Student: The target is a tetratricopeptide repeat family protein from Rickettsia, possibly one domain of it: MNNEEKFAYAAYLGRIGWYYRTWSDPKKAIEYDTKAKQVFDEVKGYDSIKCNVVFGSAISNIQLGNLEEAEKNIQMMEDMFNQNLVDQTDIATIYYAKAKLFNI

The starting nanobody, numbered sequentially along its chain, is: QVQLVESGGALVQPGGSLRLSCAASGFLVEYYNSRWYRQAPGKEREWVAGMAISGIVKSYEDSVKGRFTISRDDARNTVYLQMNSLKPEDTAVYYCNVTNNVEYWGQGTQVTVSS

Predicted starting complex, target first:
């Protein structure tokens, strides 16, 4: 698969993750997030949607009480920002995730 | 084939409302961060509003908070800016922008707030 085909497949997997999150199944959501991240490891660019998949994992891990894993998810998002891979819209997403974590 | 087309700009009186639309073709807007910018005569283009891919996290420039709302309809592949309580200082060309490593811009739609 070329880069655009890999992106489309990874994005589709990420959408399934968000679907399960909407239906309050965080374990299934993370399962599909993990599949999406594995494909995204081979995708060049599109870092904001990669960041969005990691954001979903952070939310689901908080819901499951997996706080160490949620912190790792948030750190990965911060690393992407510090590498100039994502924009100010994604910064707002990072702050939202941190706020959710601190409210536990 | 990749295109963003803004519409809905008009002349309105102060206190009025407008909804701007940004129709995307050639890609799915739901995979991108969505943003609105504006440029008034003689000024630099400035950021107005943004919405993350999730649709959950939204942000606004201070002068439009509480008056403007960014939103997205994935079925119509369209981004919106609902503009309420319009003021003369909101007069500008409004630009739709989407980004996810690649960046696409519309050509803009004129909003004029004047008697």
């Amino acid at each position: 698969m070329n880069n655009e085909e890999k992106f489309a497949y990874a994005a589709y997997l990420g959408r399934i993750g968000w679907y399960y999150r909407t239906w309050s199944d965080p374990k299934k959501a993370i399962e599909y997030d993990t599949k999406a991240k594995q494909v995204f490891d081979e995708v060049k660019g599109y870092d904001s949607i990669k960041c969005n998949v990691v954001f979903g994992s952070a939310i689901s891990n908080i819901q499951l009480g997996n706080l160490e894993e949620a912190e790792k998810n948030i750190q990965m998002m911060e690393d992407m920002f510090n590498q100039n891979l994502v924009d100010q819209t994604d910064i707002a997403t990072i702050y939202y995730a941190k706020a959710k974590l601190f409210n536990i | 084939q990749v295109q963003l087309v803004e519409s809905g700009g008009a002349l309105v009186q102060p206190g009025g409302s407008l909804r701007l639309s940004c129709a995307a073709s050639g890609f799915l807007v739901e995979y991108y961060n969505s943003r609105w910018y504006r440029q008034a005569p003689g000024k630099e283009r400035e950021w107005v509003a943004g919405m993350a891919i999730s649709g959950i996290v939204k942000s606004y420039e201070d002068s439009v908070k509480g008056r403007f709302t960014i939103s997205r309809d994935d079925a119509r592949n369209t981004v919106y800016l609902q503009m309420n309580s319009l003021k003369p200082e909101d007069t500008a060309v409004y630009y739709c922008n989407v980004t996810n490593n690649v960046e696409y811009w519309g050509q803009g739609t004129q909003v004029t707030v004047s008697s």

How does it sit?

Tutor: All structures and outcomes here are computed predictions, not assay results. The binder lies across a mostly helical surface. Its CDR1 forms salt bridges with target Arg15 and Asp87, CDR2 covers a hydrophobic patch around target Trp18, Phe55 and Tyr96, and CDR3 follows target Gly45 through Ile49.

Student: In the binder, what about tyrosine 31 to phenylalanine and serine 54 to threonine?

Tutor: Tyr31 rests against target Phe7, Ala11, Arg15 and Ile49. Ser54 meets target Trp18 and Phe55, and its backbone hydrogen-bonds to Asn52. The design ranks far lower than the start, with no reliable pose. Either the lost hydroxyl or the added branch could be responsible.

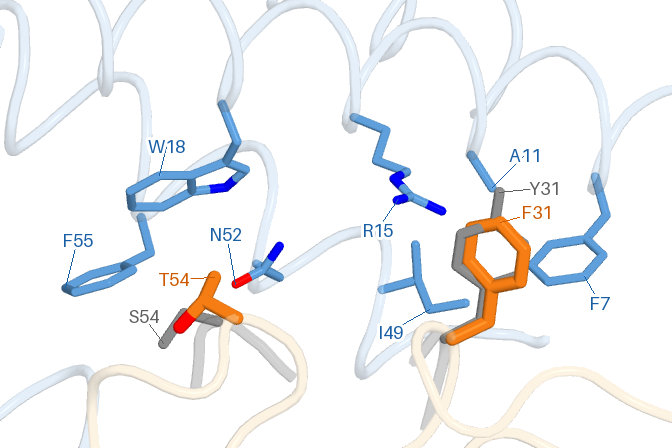
Tyrosine 31 to phenylalanine and serine 54 to threonine (old gray, new orange) near target Phe7, Arg15 and Trp18 (blue). These views use one predicted model apiece and draw its polar contacts as dashes; the discussion ignores those that don't recur across predictions.

Student: And asparagine 33 to arginine, arginine 35 to tyrosine, serine 54 to threonine and asparagine 101 to methionine?

Tutor: Asn33 hydrogen-bonds to target Ser48, Asp87 and Asp90, Arg35 pairs with target Asp87, and Asn101 touches target Gly45. This ranks far lower and cannot be placed confidently. Disrupting that polar network may contribute.

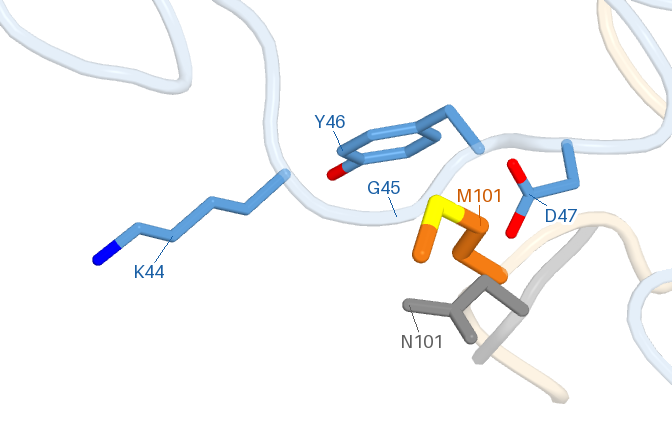
Asparagine 101 to methionine, overlaid on the earlier pose near target Gly45 and Tyr46.

Student: What about tyrosine 32 to phenylalanine, asparagine 33 to arginine, isoleucine 53 to aspartate and serine 54 to asparagine?

Tutor: Tyr32 grazes target Tyr46, while Ile53 nestles against target Ser48, Ile49 and Asn52. The ranking is far lower, the pose uncertain. Burying a charge at 53 could be costly, though nothing isolates it.

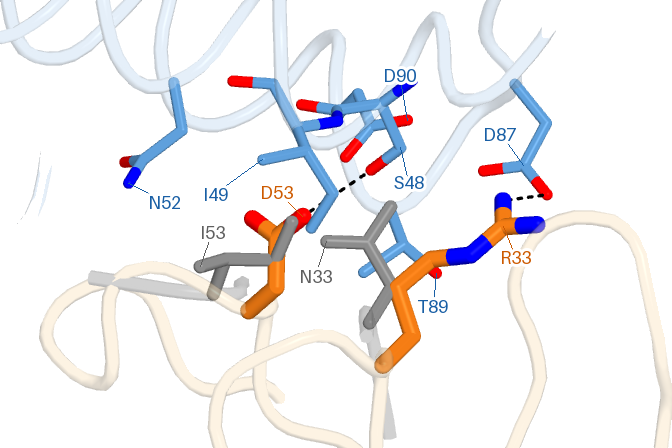
Asparagine 33 to arginine and isoleucine 53 to aspartate near target Ile49, Asn52 and Asp90.

Student: Valine 57 to methionine with asparagine 100 to tryptophan?

Tutor: Val57 sits among target Phe55, Ala92, Thr93 and Tyr96; Asn100 hydrogen-bonds to the target backbone from Asp47 to Ile49. The pair ranks far lower, without a dependable pose. Either site may lack room for more bulk.

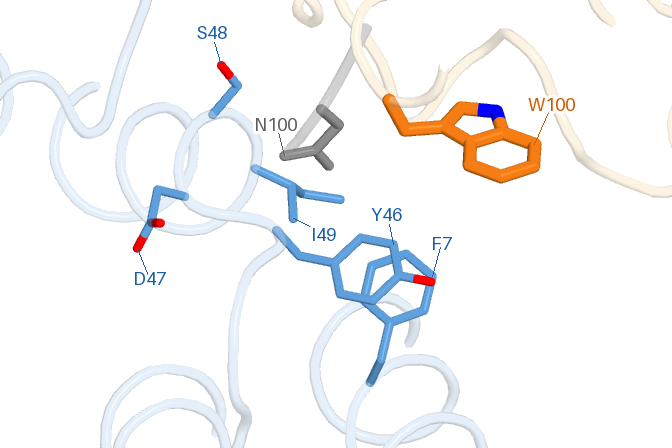
Asparagine 100 to tryptophan, overlaid on the earlier pose near target Tyr46 and Ile49.

Student: Tyrosine 31 to phenylalanine with serine 54 to aspartate?

Tutor: The originals touch target Arg15 and Trp18, respectively. This design ranks far lower, and its placement is unresolved. A carboxylate plausibly suits the aromatic patch poorly.

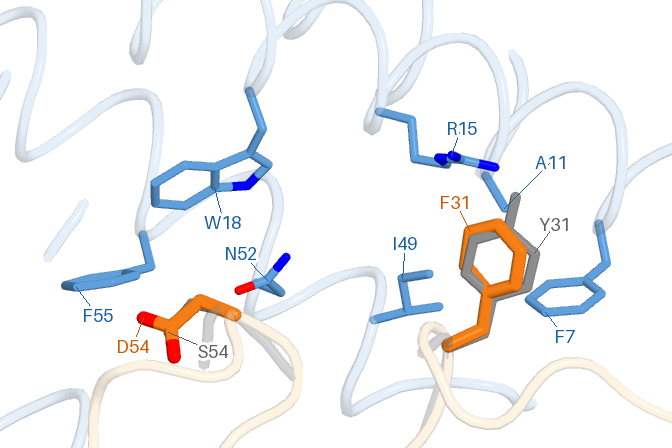
Tyrosine 31 to phenylalanine and serine 54 to aspartate, overlaid near target Arg15, Trp18 and Phe55.

Student: How about tyrosine 32 to glutamine and threonine 99 to leucine?

Tutor: The old residues only brush target Tyr46 and Asp87, respectively. The design ranks lower. Neither replacement makes steady contact. Binder Trp47 gains contact with target Gln88, but binder Asn100 loses hydrogen bonds to target Asp47 and Ser48, suggesting an indirect effect on loop shape.

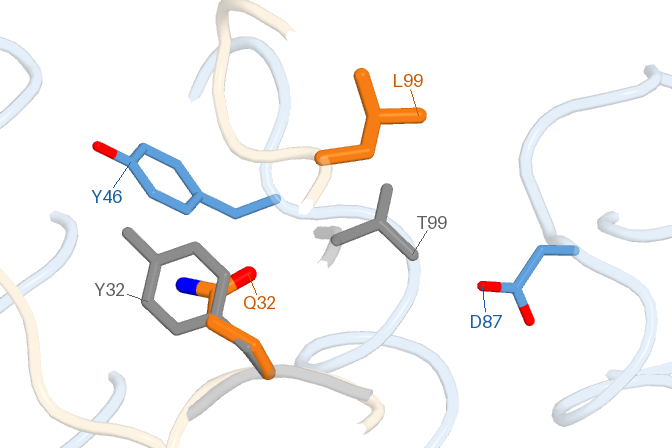
Threonine 99 to leucine and tyrosine 32 to glutamine, with target Tyr46 and Asp87.

Student: Tyrosine 31 to arginine, methionine 51 to glutamate, valine 57 to leucine and asparagine 100 to tyrosine?

Tutor: Met51 skims target Thr89, while the others make the closer contacts already described. Together these rank far lower. With no trustworthy pose, the cause stays open.

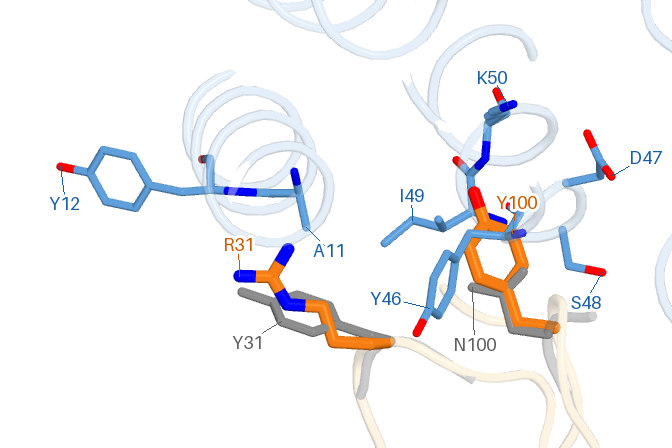
Asparagine 100 to tyrosine and tyrosine 31 to arginine, overlaid near target Ala11, Tyr46 and Ile49.

Student: Serine 54 to alanine and asparagine 101 to glycine?

Tutor: Ser54 touches target Trp18 and Phe55, and Asn101 target Gly45. The design ranks about level, so the start remains the running best. Ala54 still meets target Trp18 and keeps its backbone bond to Asn52; Gly101 grazes target Ser48. The serine hydroxyl seems dispensable.

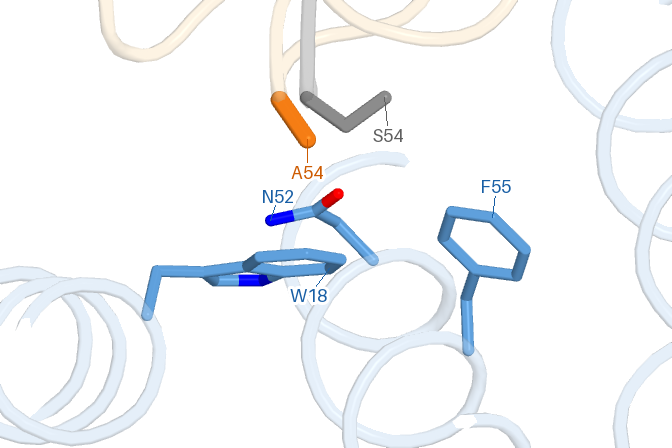
Serine 54 to alanine beside target Trp18, Asn52 and Phe55.

Student: Arginine 35 to lysine and glycine 50 to serine?

Tutor: Arg35 forms a salt bridge with target Asp87; Gly50 has no steady contact. This ranks higher and becomes the running best. Lys35 keeps the bridge, and Ser50 brushes target Thr89. New hydrogen bonds from binder Thr99 to target Asp87 and binder Asn101 to the target Tyr46 backbone may explain the gain.

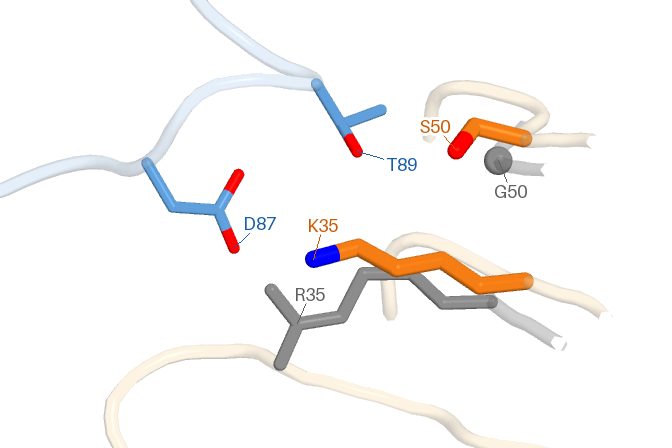
Arginine 35 to lysine and glycine 50 to serine near target Asp87 and Thr89.

Student: From there, tyrosine 31 to arginine and lysine 35 to asparagine?

Tutor: Tyr31 lies against target Phe7, Ala11 and Ile49, and Lys35 pairs with target Asp87. The result ranks far lower. The pose changes and neither replacement holds a contact, suggesting that the packing, the bridge or both help position the binder.

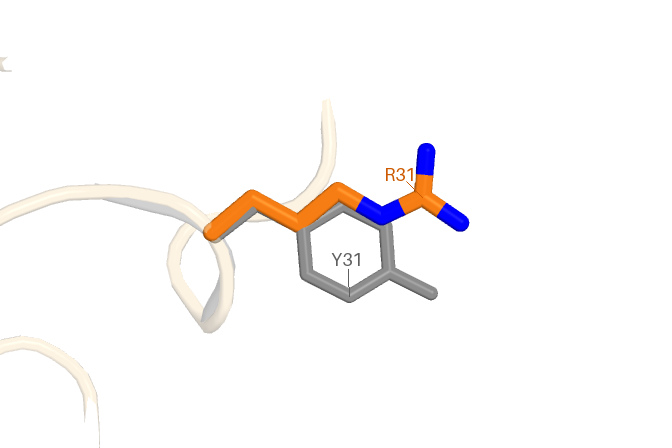
Tyrosine 31 to arginine, with the old binder overlaid on the new pose and no target residue close enough to draw.

Student: Methionine 51 to tyrosine, isoleucine 53 to serine, serine 54 to tryptophan and isoleucine 56 to glutamine?

Tutor: These CDR2 residues span target Thr89, Ile49 and the aromatic patch, where Ile56 covers target Trp18 and Tyr96. The design ranks far lower. Trp54 spreads across target residues including Ala11, Arg15 and Trp18, and Ser53 hydrogen-bonds to target Asn52, but Gln56 loses contact. Giving up both isoleucines' packing may outweigh the additions.

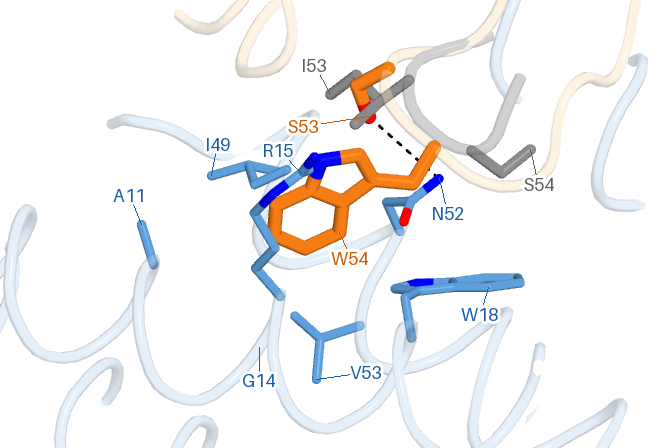
Serine 54 to tryptophan and isoleucine 53 to serine near target Arg15, Trp18 and Asn52.

Student: Serine 59 to proline and asparagine 101 to isoleucine?

Tutor: Ser59 just reaches target Ala92, and Asn101 now hydrogen-bonds to the target backbone at Tyr46 and Asp47. This ranks far lower, with no clear pose. Isoleucine's side chain cannot hydrogen-bond, and proline may distort the binder backbone.

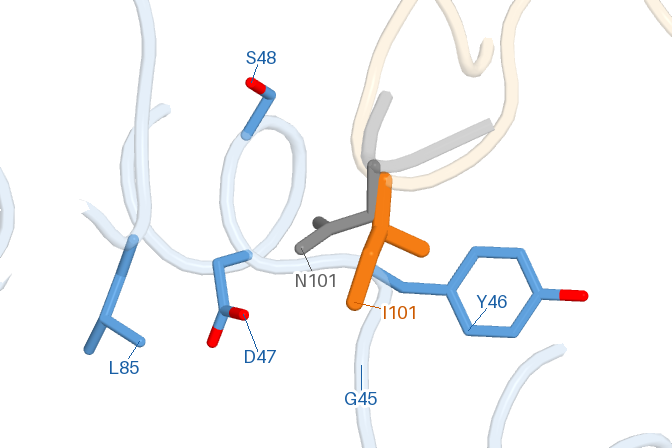
Asparagine 101 to isoleucine, overlaid on the earlier pose near target Tyr46 and Asp47.

Student: Tyrosine 31 to histidine and asparagine 33 to tyrosine?

Tutor: Tyr31 meets target Phe7, Ala11 and Ile49; Asn33 bonds to target Ser48, Asp87 and Asp90. Ranking far higher, this becomes the running best. His31 keeps only target Ile49, while Tyr33 lies against target Ser48, Asp87, Thr89 and Asp90 and hydrogen-bonds to the last. Its ring plausibly fills the site better while preserving polar contact.

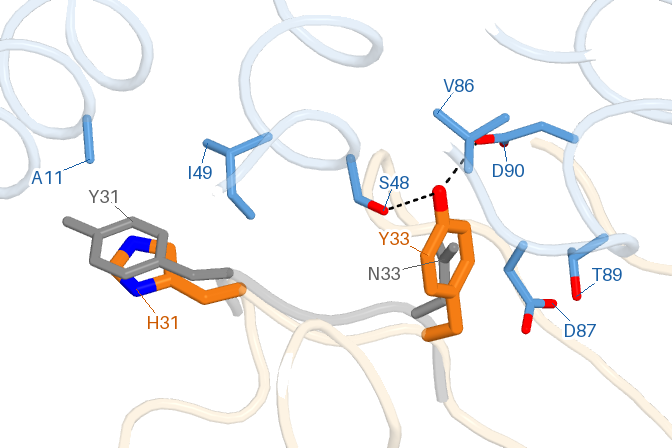
Asparagine 33 to tyrosine and tyrosine 31 to histidine near target Ile49, Asp87 and Asp90.

Student: Histidine 31 to tyrosine and valine 102 to arginine?

Tutor: His31 touches target Ile49, and Val102 has no regular partner. The ranking is essentially unchanged, and neither substitution is kept. Tyr31 adds target Ala11; Arg102 makes no steady contact. This points to Tyr33 as the source of the preceding gain.

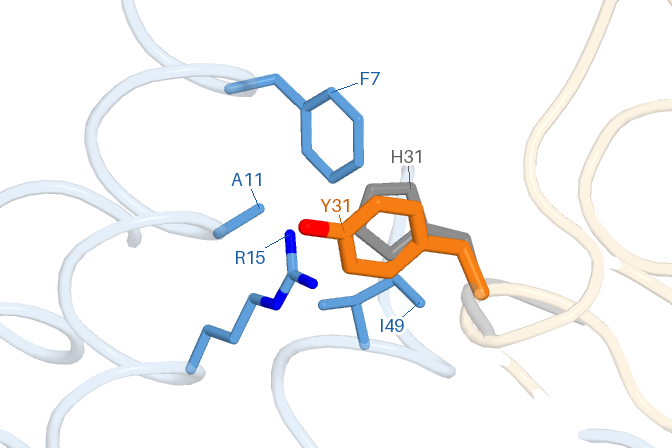
Histidine 31 to tyrosine near target Ala11 and Ile49.

Student: Serine 50 to lysine and isoleucine 56 to valine?

Tutor: Ser50 skims target Thr89, and Ile56 covers target Trp18 and Tyr96. The pair ranks far lower, its placement uncertain. Lysine may crowd the interface, or valine may fall short of the rings.

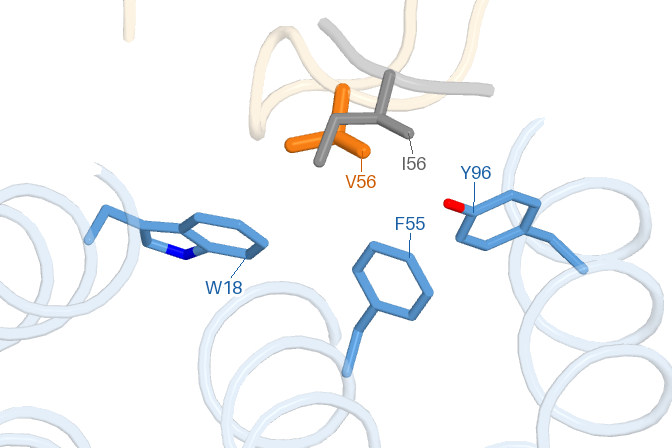
Isoleucine 56 to valine beside target Trp18, Phe55 and Tyr96.

Student: Tyrosine 33 to methionine, lysine 35 to asparagine, serine 50 to threonine and asparagine 101 to methionine?

Tutor: The first three face the target's Asp87 to Asp90 stretch, while Asn101 rests on target Tyr46. This design ranks far lower and lacks a reliable pose. Removing both the hydroxyl and the positive charge probably leaves those aspartates poorly matched.

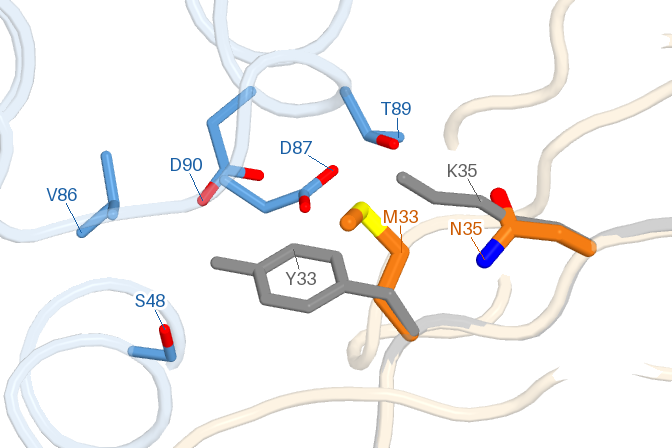
Tyrosine 33 to methionine and lysine 35 to asparagine, overlaid near target Asp87 and Asp90.

Student: Leucine 28 to glutamate, glutamate 30 to tyrosine, histidine 31 to tyrosine and asparagine 100 to serine?

Tutor: Leu28 has no steady contact, Glu30 pairs with target Arg15, His31 touches target Ile49, and Asn100 now only grazes target Ser48 and Ile49. The design ranks higher and becomes the running best. Glu28 takes over the salt bridge while Tyr30 leans on the same arginine. Tyr31 meets target Ala11 and Ile49, and Ser100 remains marginal. Engaging target Arg15 in two ways may help, though no substitution is isolated.

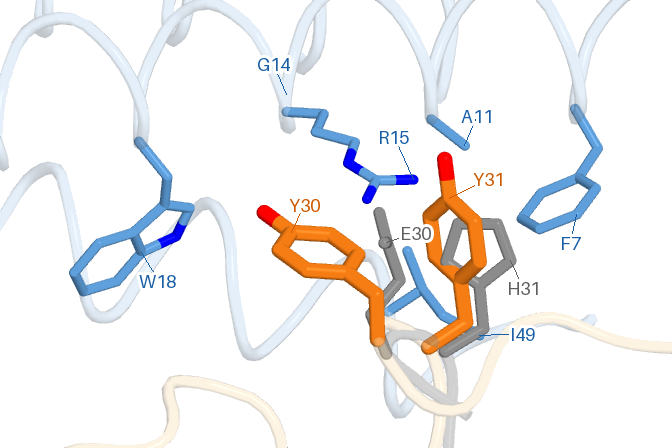
Histidine 31 to tyrosine and glutamate 30 to tyrosine near target Ala11, Arg15 and Ile49.

Student: Which design is best overall?

Tutor: That one, which ranks far higher than the start and has a confidently predicted interface. It carries Glu28, Tyr30, Tyr33, Lys35, Ser50 and Ser100: QVQLVESGGALVQPGGSLRLSCAASGFEVYYYYSKWYRQAPGKEREWVASMAISGIVKSYEDSVKGRFTISRDDARNTVYLQMNSLKPEDTAVYYCNVTSNVEYWGQGTQVTVSS

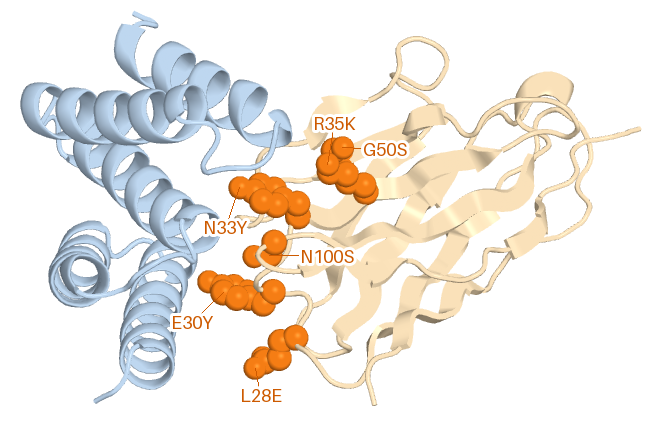
The final complex, target pale blue and binder pale orange, with side chains that differ from the start as orange spheres.

Student: So what does this target want from a binder?

Tutor: The predictions favor tyrosine at binder position 33 and a positive charge at 35, facing target Asp90 and Asp87, plus an acid at 28 and an aromatic ring at 30 for target Arg15. They favor keeping binder Ile53, Ile56 and Val57 for hydrophobic packing, tyrosine or histidine at 31, and small residues at 50, 54 and 100.

They disfavor arginine at 31 or 33, polar replacements for the isoleucines, and bulky side chains at 100 or 101. Those cautions all come from combined substitutions, so each is an inference.